Reading the edits to a minibinder for phosphoglycerate mutase

The target is a phosphoglycerate mutase from Bacteroidota: MKTIFLLRHAKSDWSNKELLDYNRPLNNRGLKDASFMSKLLKDKLSFIEAVYSSTATRAEQTTHFFAKEFGIKKEDVYWKKEIYDYHYEMQKLIRILLTIENRFQQVLFVGHNPGISEMAFYLCGEPCITMPTCCILKIELQINHWEEISANCGNYIFQEYPKKYKNK

The starting binder is an 83-residue minibinder: MKKKKKVKAEFIFRGQEGNEYRIKIKYDKGKLEVEVEPIKGIEVDKVVPERFYDADGDLDEVDLYLRKNGKLVEAVEIDVQQF

Predicted complex (target, then binder):
Amino acid sequence: MKTIFLLRHAKSDWSNKELLDYNRPLNNRGLKDASFMSKLLKDKLSFIEAVYSSTATRAEQTTHFFAKEFGIKKEDVYWKKEIYDYHYEMQKLIRILLTIENRFQQVLFVGHNPGISEMAFYLCGEPCITMPTCCILKIELQINHWEEISANCGNYIFQEYPKKYKNK
Amino acid sequence: MKKKKKVKAEFIFRGQEGNEYRIKIKYDKGKLEVEVEPIKGIEVDKVVPERFYDADGDLDEVDLYLRKNGKLVEAVEIDVQQF
Repeated sequence: MKTIFLLRHAKSDWSNKELLDYNRPLNNRGLKDASFMSKLLKDKLSFIEAVYSSTATRAEQTTHFFAKEFGIKKEDVYWKKEIYDYHYEMQKLIRILLTIENRFQQVLFVGHNPGISEMAFYLCGEPCITMPTCCILKIELQINHWEEISANCGNYIFQEYPKKYKNK
Repeated sequence: MKKKKKVKAEFIFRGQEGNEYRIKIKYDKGKLEVEVEPIKGIEVDKVVPERFYDADGDLDEVDLYLRKNGKLVEAVEIDVQQF
């Protein structure tokens, strides 16, 4: 069995409206949410074996909080620009999942809407899954190898997001 | 922090591969109006919005899915409360 945790990056800053989207960073709320949600996840999990993350600035900043909580150094994160480049092409994002090393059983995947939400639907068959910023979705995949990923191969286990906790 | 009940946002989205769109968003009393004008790059013939609300029921985020000939060509994530 493989387990994937899908994380949508935290809230972006719009104070500079002229930025290239790839370079848009987190705002103060996004920083607070990422800090809170990373600790929440650490309290629920024993460990994460690998992090696959978009390289967009807001995703990299989000990933920093989660990697730190799980003792994963920045240089050990699997930084994939393709997760940003294909954020609206779910089938190409699935191809990235097929390349995850089989020694990893529990993986964090940090990405963007709509691709990350569409990927969740593809894996679980749950059409009403909504992923707000800094949302964490746990999926248990009924597979032994990452290459075996197919539609409906996973079971939705839980979803956590900042709004659920009001006083983050 | 004070939440806006009405939203009026205008900006230039600079996305992948040189795509640039002028985007205007208006939201008042549940009515969302979106205008997308291509400046550079791939033309857009359909805009599909997705709305996200905070715990108090105020509009917090609008995502715009920009399409051409049934294909998604950009996705724009907007924190409307920052405008």

The site is built largely from target loops. It includes basic residues (R8, K11, R29, R58, K163), acidic ones (D13, E18, D21), and aromatic or nonpolar ones (W14, Y84, Y88, P114, M131, P132). All structures and binding effects here are computed estimates that experiments would have to confirm.

Every edit is to the binder. Each mutant is made from, and compared with, the baseline, meaning the best design so far.

1. Would you expect E50Q with Q82E to loosen the binder's hold on the target? No, the predicted hold tightens. Strand position 50 only grazes the target before and after. In the loop, E82 gains a salt bridge to target R29 and a hydrogen bond to N27, though it loses a bond to S12's backbone and sits near acidic D13. The charge pairing may help, but neither edit is tested alone. Both enter the baseline.

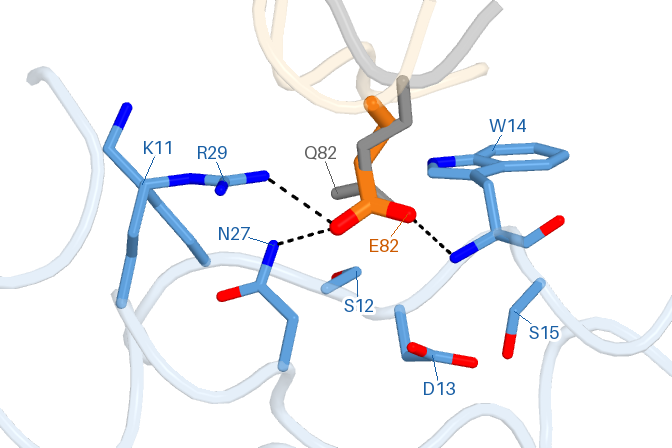
Q82E beside target D13, W14, N27 and R29, with the old side chain gray, the new one orange and target residues blue. These views use one predicted model apiece and draw its polar contacts as dashes; the description keeps to bonds found in a majority of the models.

2. Is F52K an upgrade over the baseline? No, it is a large predicted downgrade. The strand's phenylalanine lies against target T130, M131 and P132, whereas lysine keeps only T130. A flexible, charged chain probably makes a poor cover for this mostly nonpolar patch. F52 stays.

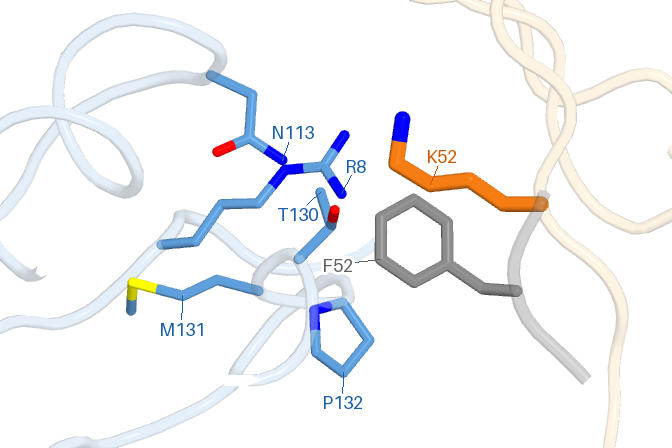
F52K beside target T130, M131 and P132.

3. What verdict would you give A75G? Strongly unfavourable; computed binding falls steeply. Alanine only brushes target H87, N113 and P114, and glycine even adds a backbone hydrogen bond to H87. Those contacts do not explain the drop. Glycine may make the strand too flexible, and binder E82 does lose its salt bridge to target R29. A75 stays.

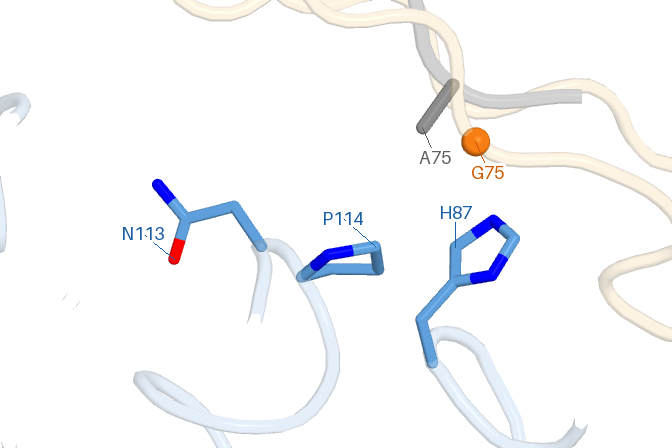
A75G near target H87, N113 and P114.

4. True or false: Q16Y with E77L changes binding very little. False; modelled binding deteriorates. In the loop, Y16 keeps contact with target Y84 but loses Y88. On its strand, L77 gives up a hydrogen bond to target H9 and a salt bridge to R58, resting against T133 instead. Leucine may be ill suited to these polar neighbours, though either edit could be responsible. Neither is kept.

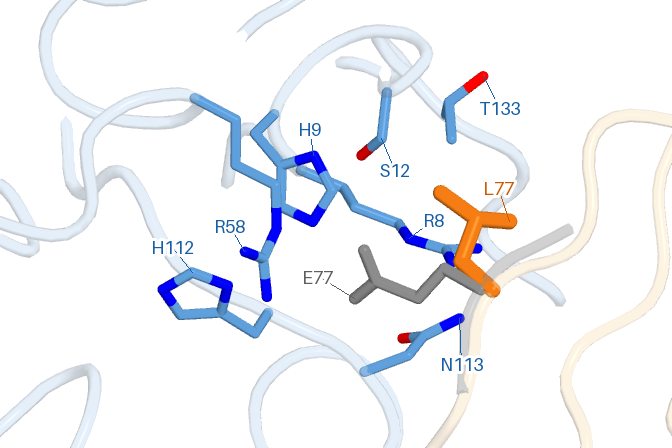
E77L among target H9, R58 and T133.

5. Would A55V be expected to raise or lower binding? Neither; the prediction is about level. This loop alanine lies at the fringe of target K163, and valine leans on K166 instead. A little extra bulk against a flexible lysine seems to offer little, so the baseline stands.

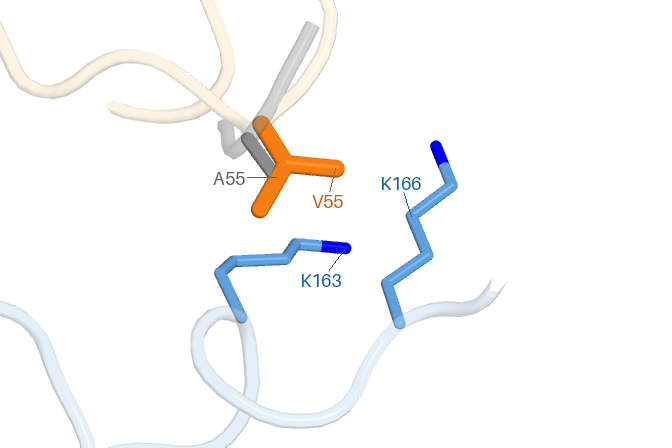
A55V near target K163 and K166.

6. Would you expect G15D with Q16R to loosen the hold? Yes, it loosens in the model. Strand position 15 has only glancing contact either way. R16 leaves target Y84 and Y88 for Y22 and K81, forming a salt bridge with D85 but meeting K81's positive charge. That repulsion could be costly, as could replacing the glycine. Both edits are dropped.

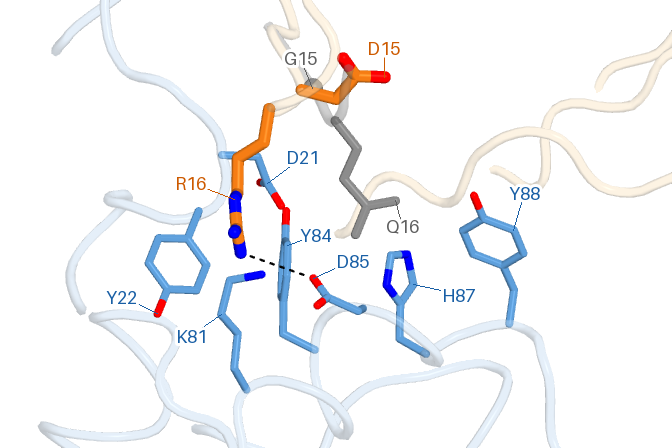
Q16R and G15D, with target Y22, K81, Y84, D85 and Y88.

7. Is D63Y an upgrade? No, it is predicted to be a severe downgrade. The strand's aspartate makes a salt bridge with target R8 and a hydrogen bond to N113. Tyrosine replaces both with packing against N113 and P114, and the binder shifts on the target. The position appears to suit a compact acid much better than a bulky ring. D63 stays.

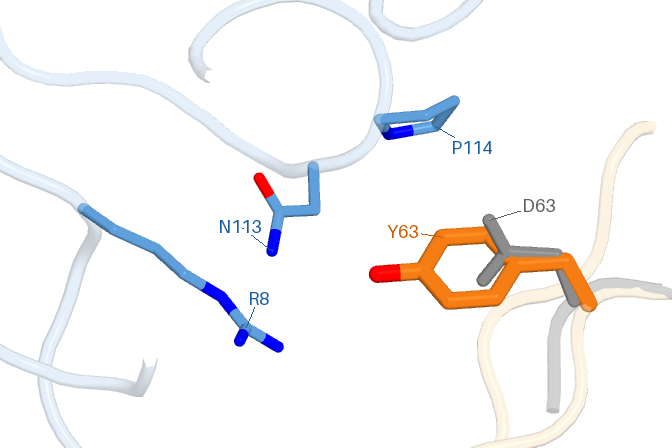
D63Y near target R8, N113 and P114, with the old binder laid onto the new pose.

8. What verdict would you give D60M with E82D? Very unfavourable; predicted binding drops sharply. Methionine at strand position 60 forfeits the salt bridge to target K11. D82 still bonds to target N27 but loses W14 and R29, presumably because it is one carbon shorter. The two losses cannot be weighed separately, and neither edit is kept.

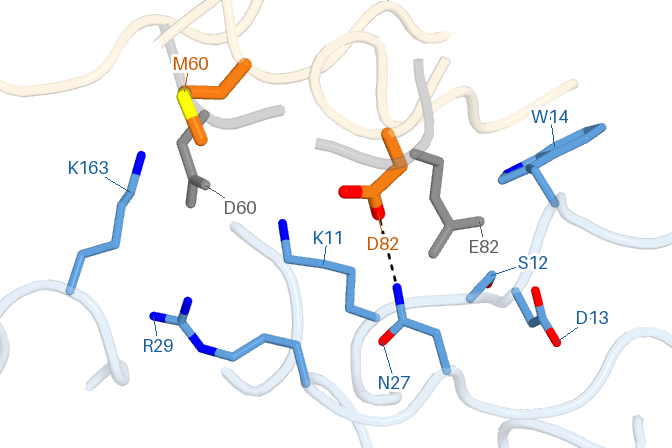
E82D and D60M, with target K11, W14, N27, R29 and K163.

9. True or false: F13L changes binding very little. True, by the computed estimate. Leucine at this strand position touches target W14 and D21 just as phenylalanine does, suggesting that a nonpolar side chain can serve without being aromatic. With no gain, F13 stays.

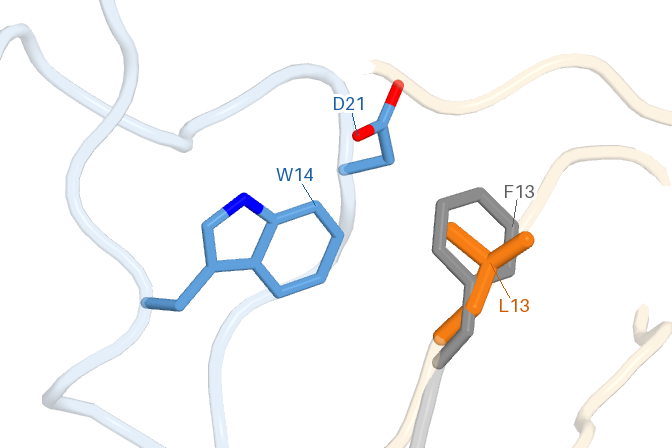
F13L beside target W14 and D21.

10. Would E77Q be expected to raise or lower binding? Neither; it likely leaves binding unchanged. Glutamine loses the salt bridge to target R58 and the hydrogen bond to H9, but packs against H9 and T133 and bonds to S12's side chain and backbone. These new contacts may make up for the missing charge. The baseline keeps E77.

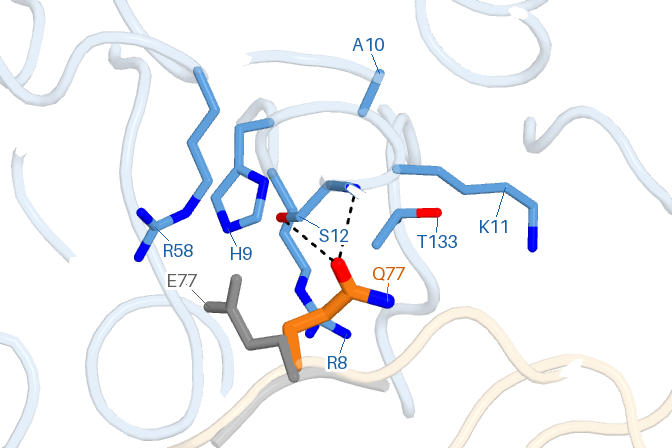
E77Q among target H9, S12, R58 and T133.

11. Would you expect A55Y with D63S to loosen the hold? Yes, the modelled hold loosens. Y55 merely skims target K163 and K166, while S63 loses both the R8 salt bridge and the N113 hydrogen bond. The earlier result at position 63 makes serine the likelier cause, without proving it. Both edits are discarded.

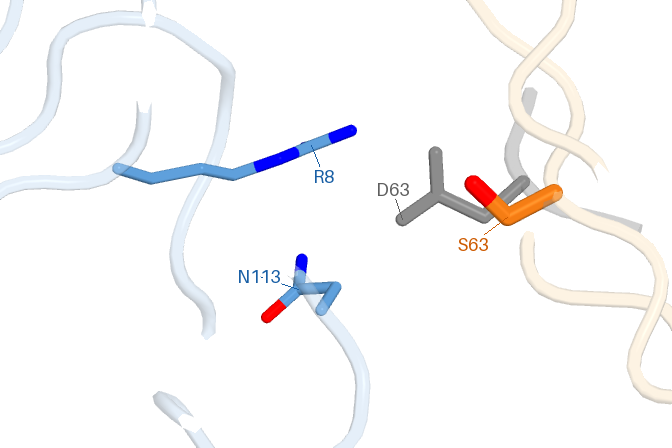
D63S near target R8 and N113.

12. Is F11L with E77R an upgrade? No, the prediction is far worse. On the first strand, L11 preserves packing against target W14. R77 finds a salt bridge with target D21 and a bond to N113's backbone, but loses the H9 bond and brings positive charge close to R58. Repulsion is a plausible cause, although F11L may contribute. Neither is kept.

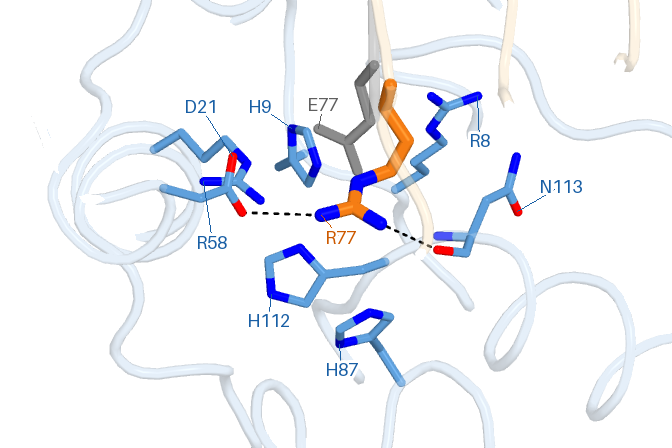
E77R among target H9, D21, R58 and N113.

13. What verdict would you give Q16E with L72I? Neutral; computed binding is roughly flat. E16 trades target Y84 and Y88 for Y22 and a salt bridge to K81, at the price of approaching acidic D85. Strand residue I72 keeps target Y88 but loses P114. Position 16's original tyrosine contacts therefore look replaceable. The baseline stands.

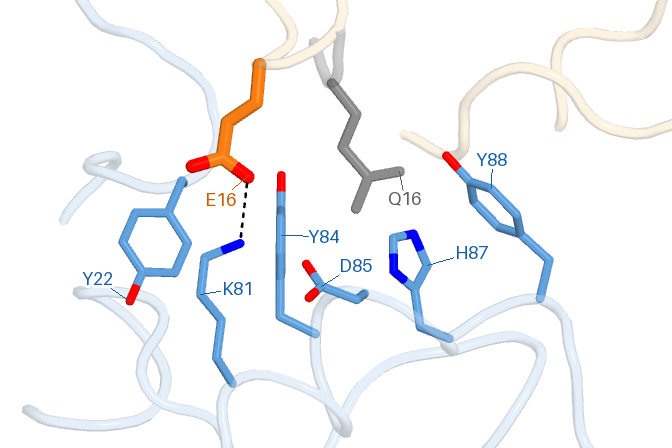
Q16E among target Y22, K81, Y84, D85 and Y88.

14. True or false: F52Q with D60N changes binding very little. False; predicted binding deteriorates greatly. Q52 loses target M131 and P132, as lysine did. N60 reduces the salt bridge with target K11 to a hydrogen bond, and neighbouring binder E61 loses its bonds to K11 and T133. Either edit could do harm, and both are dropped.

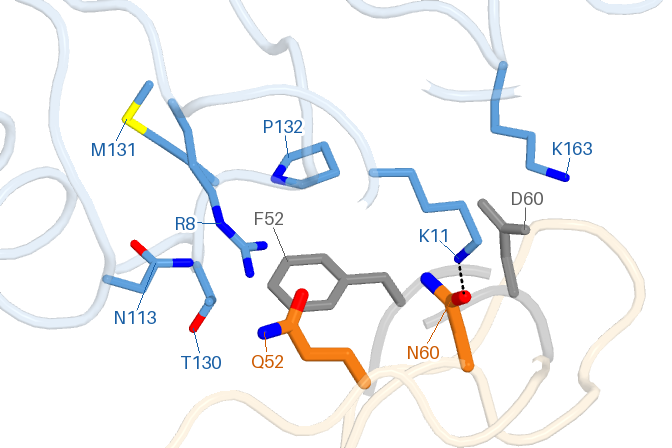
F52Q and D60N, with target K11, T130, M131 and P132.

15. Would D79E be expected to raise or lower binding? Neither; the estimate hardly moves. The longer acid on this strand retains the salt bridge to target K11, exchanging bonds with R29 and N27 for contacts with S12 and W14. The exchange appears even, so D79 stays.

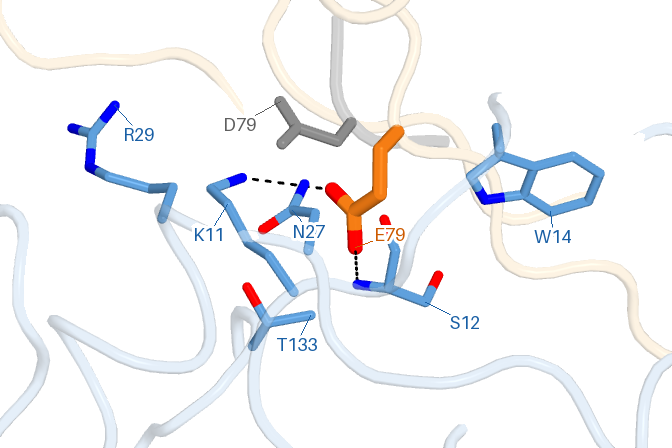
D79E among target K11, S12, W14, N27 and R29.

16. Would you expect L72P to loosen the hold? No, the predicted hold is essentially unchanged. Like isoleucine, proline keeps target Y88 and gives up P114, so that second contact seems dispensable. Proline often disrupts strands, yet the model tolerates it here. L72 stays.

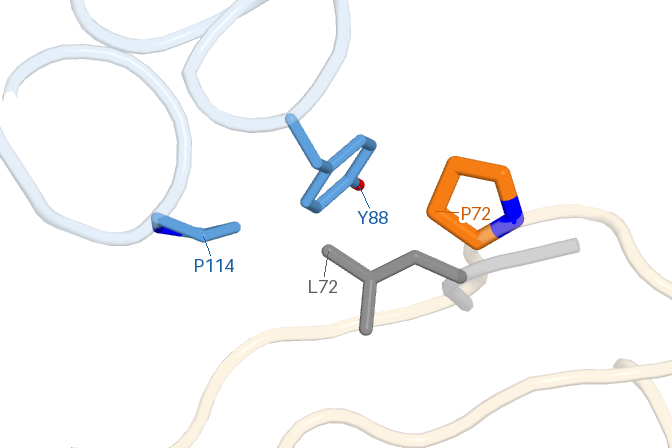
L72P beside target Y88 and P114.

17. Is F52L an upgrade? No, it is a predicted downgrade, though milder than F52K. Leucine also touches only target T130, missing M131 and P132. Nonpolar character alone seems insufficient, and the ring's broad face is probably what spans the patch. F52 stays.

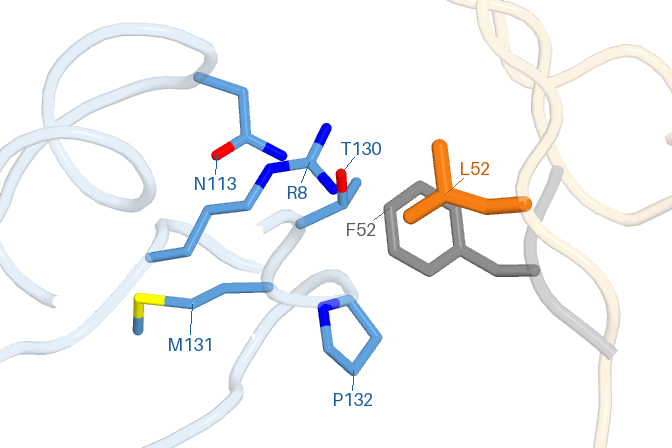
F52L beside target T130, M131 and P132.

18. What verdict would you give E77D? Favourable; computed binding goes up. Aspartate retains the salt bridge to target R58 and the backbone bond to W14. It packs against H9 instead of bonding to it and adds a hydrogen bond to S12, while approaching acidic D21. Glutamine also reaches S12 without a gain, so the benefit may lie in a shorter side chain engaging S12 and R58 together. E77D joins the baseline.

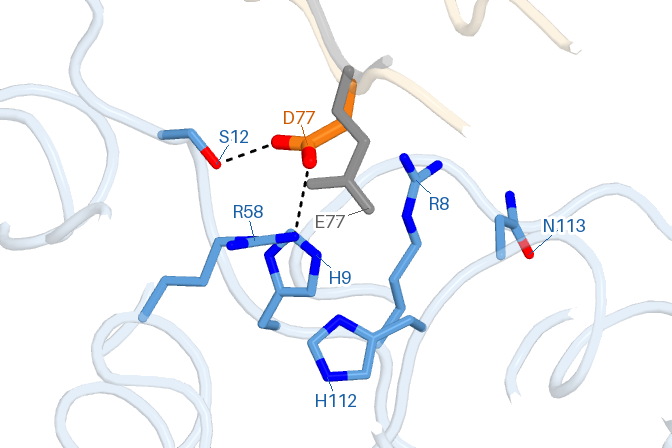
E77D among target H9, S12 and R58.

The best design carries E50Q, E77D and Q82E. It has a confidently modelled interface and is predicted to bind better than the start.

Its sequence is: MKKKKKVKAEFIFRGQEGNEYRIKIKYDKGKLEVEVEPIKGIEVDKVVPQRFYDADGDLDEVDLYLRKNGKLVEAVDIDVQEF

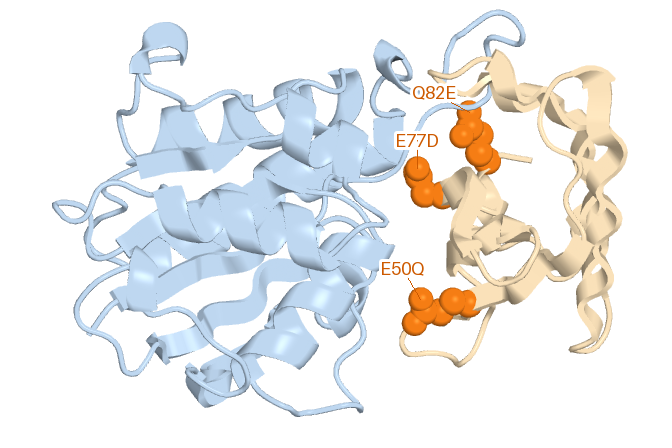
The final complex, with the target pale blue, the binder pale orange and side chains that differ from the start as orange spheres.

The predictions favour a binder that meets this target's basic residues with well-placed acids. Binder D63 pairs with target R8, and aspartate is the best residue tried at 77, facing target R58 and S12. Binder D60, E61 and D79 gather around target K11. Glutamate at 82, beside target W14 and N27, is also favoured, though the evidence at 60 and 82 comes only from paired edits. The clearest nonpolar preference is for phenylalanine at 52, across target T130, M131 and P132. Binder positions 13, 55, 72 and 79 accept conservative changes without a predicted gain.

The predictions argue against losing the ring at 52, replacing the acid at 63, or putting glycine at 75. More tentatively, they also discourage removing the charge at 60, shortening 82, and placing leucine or arginine at 77.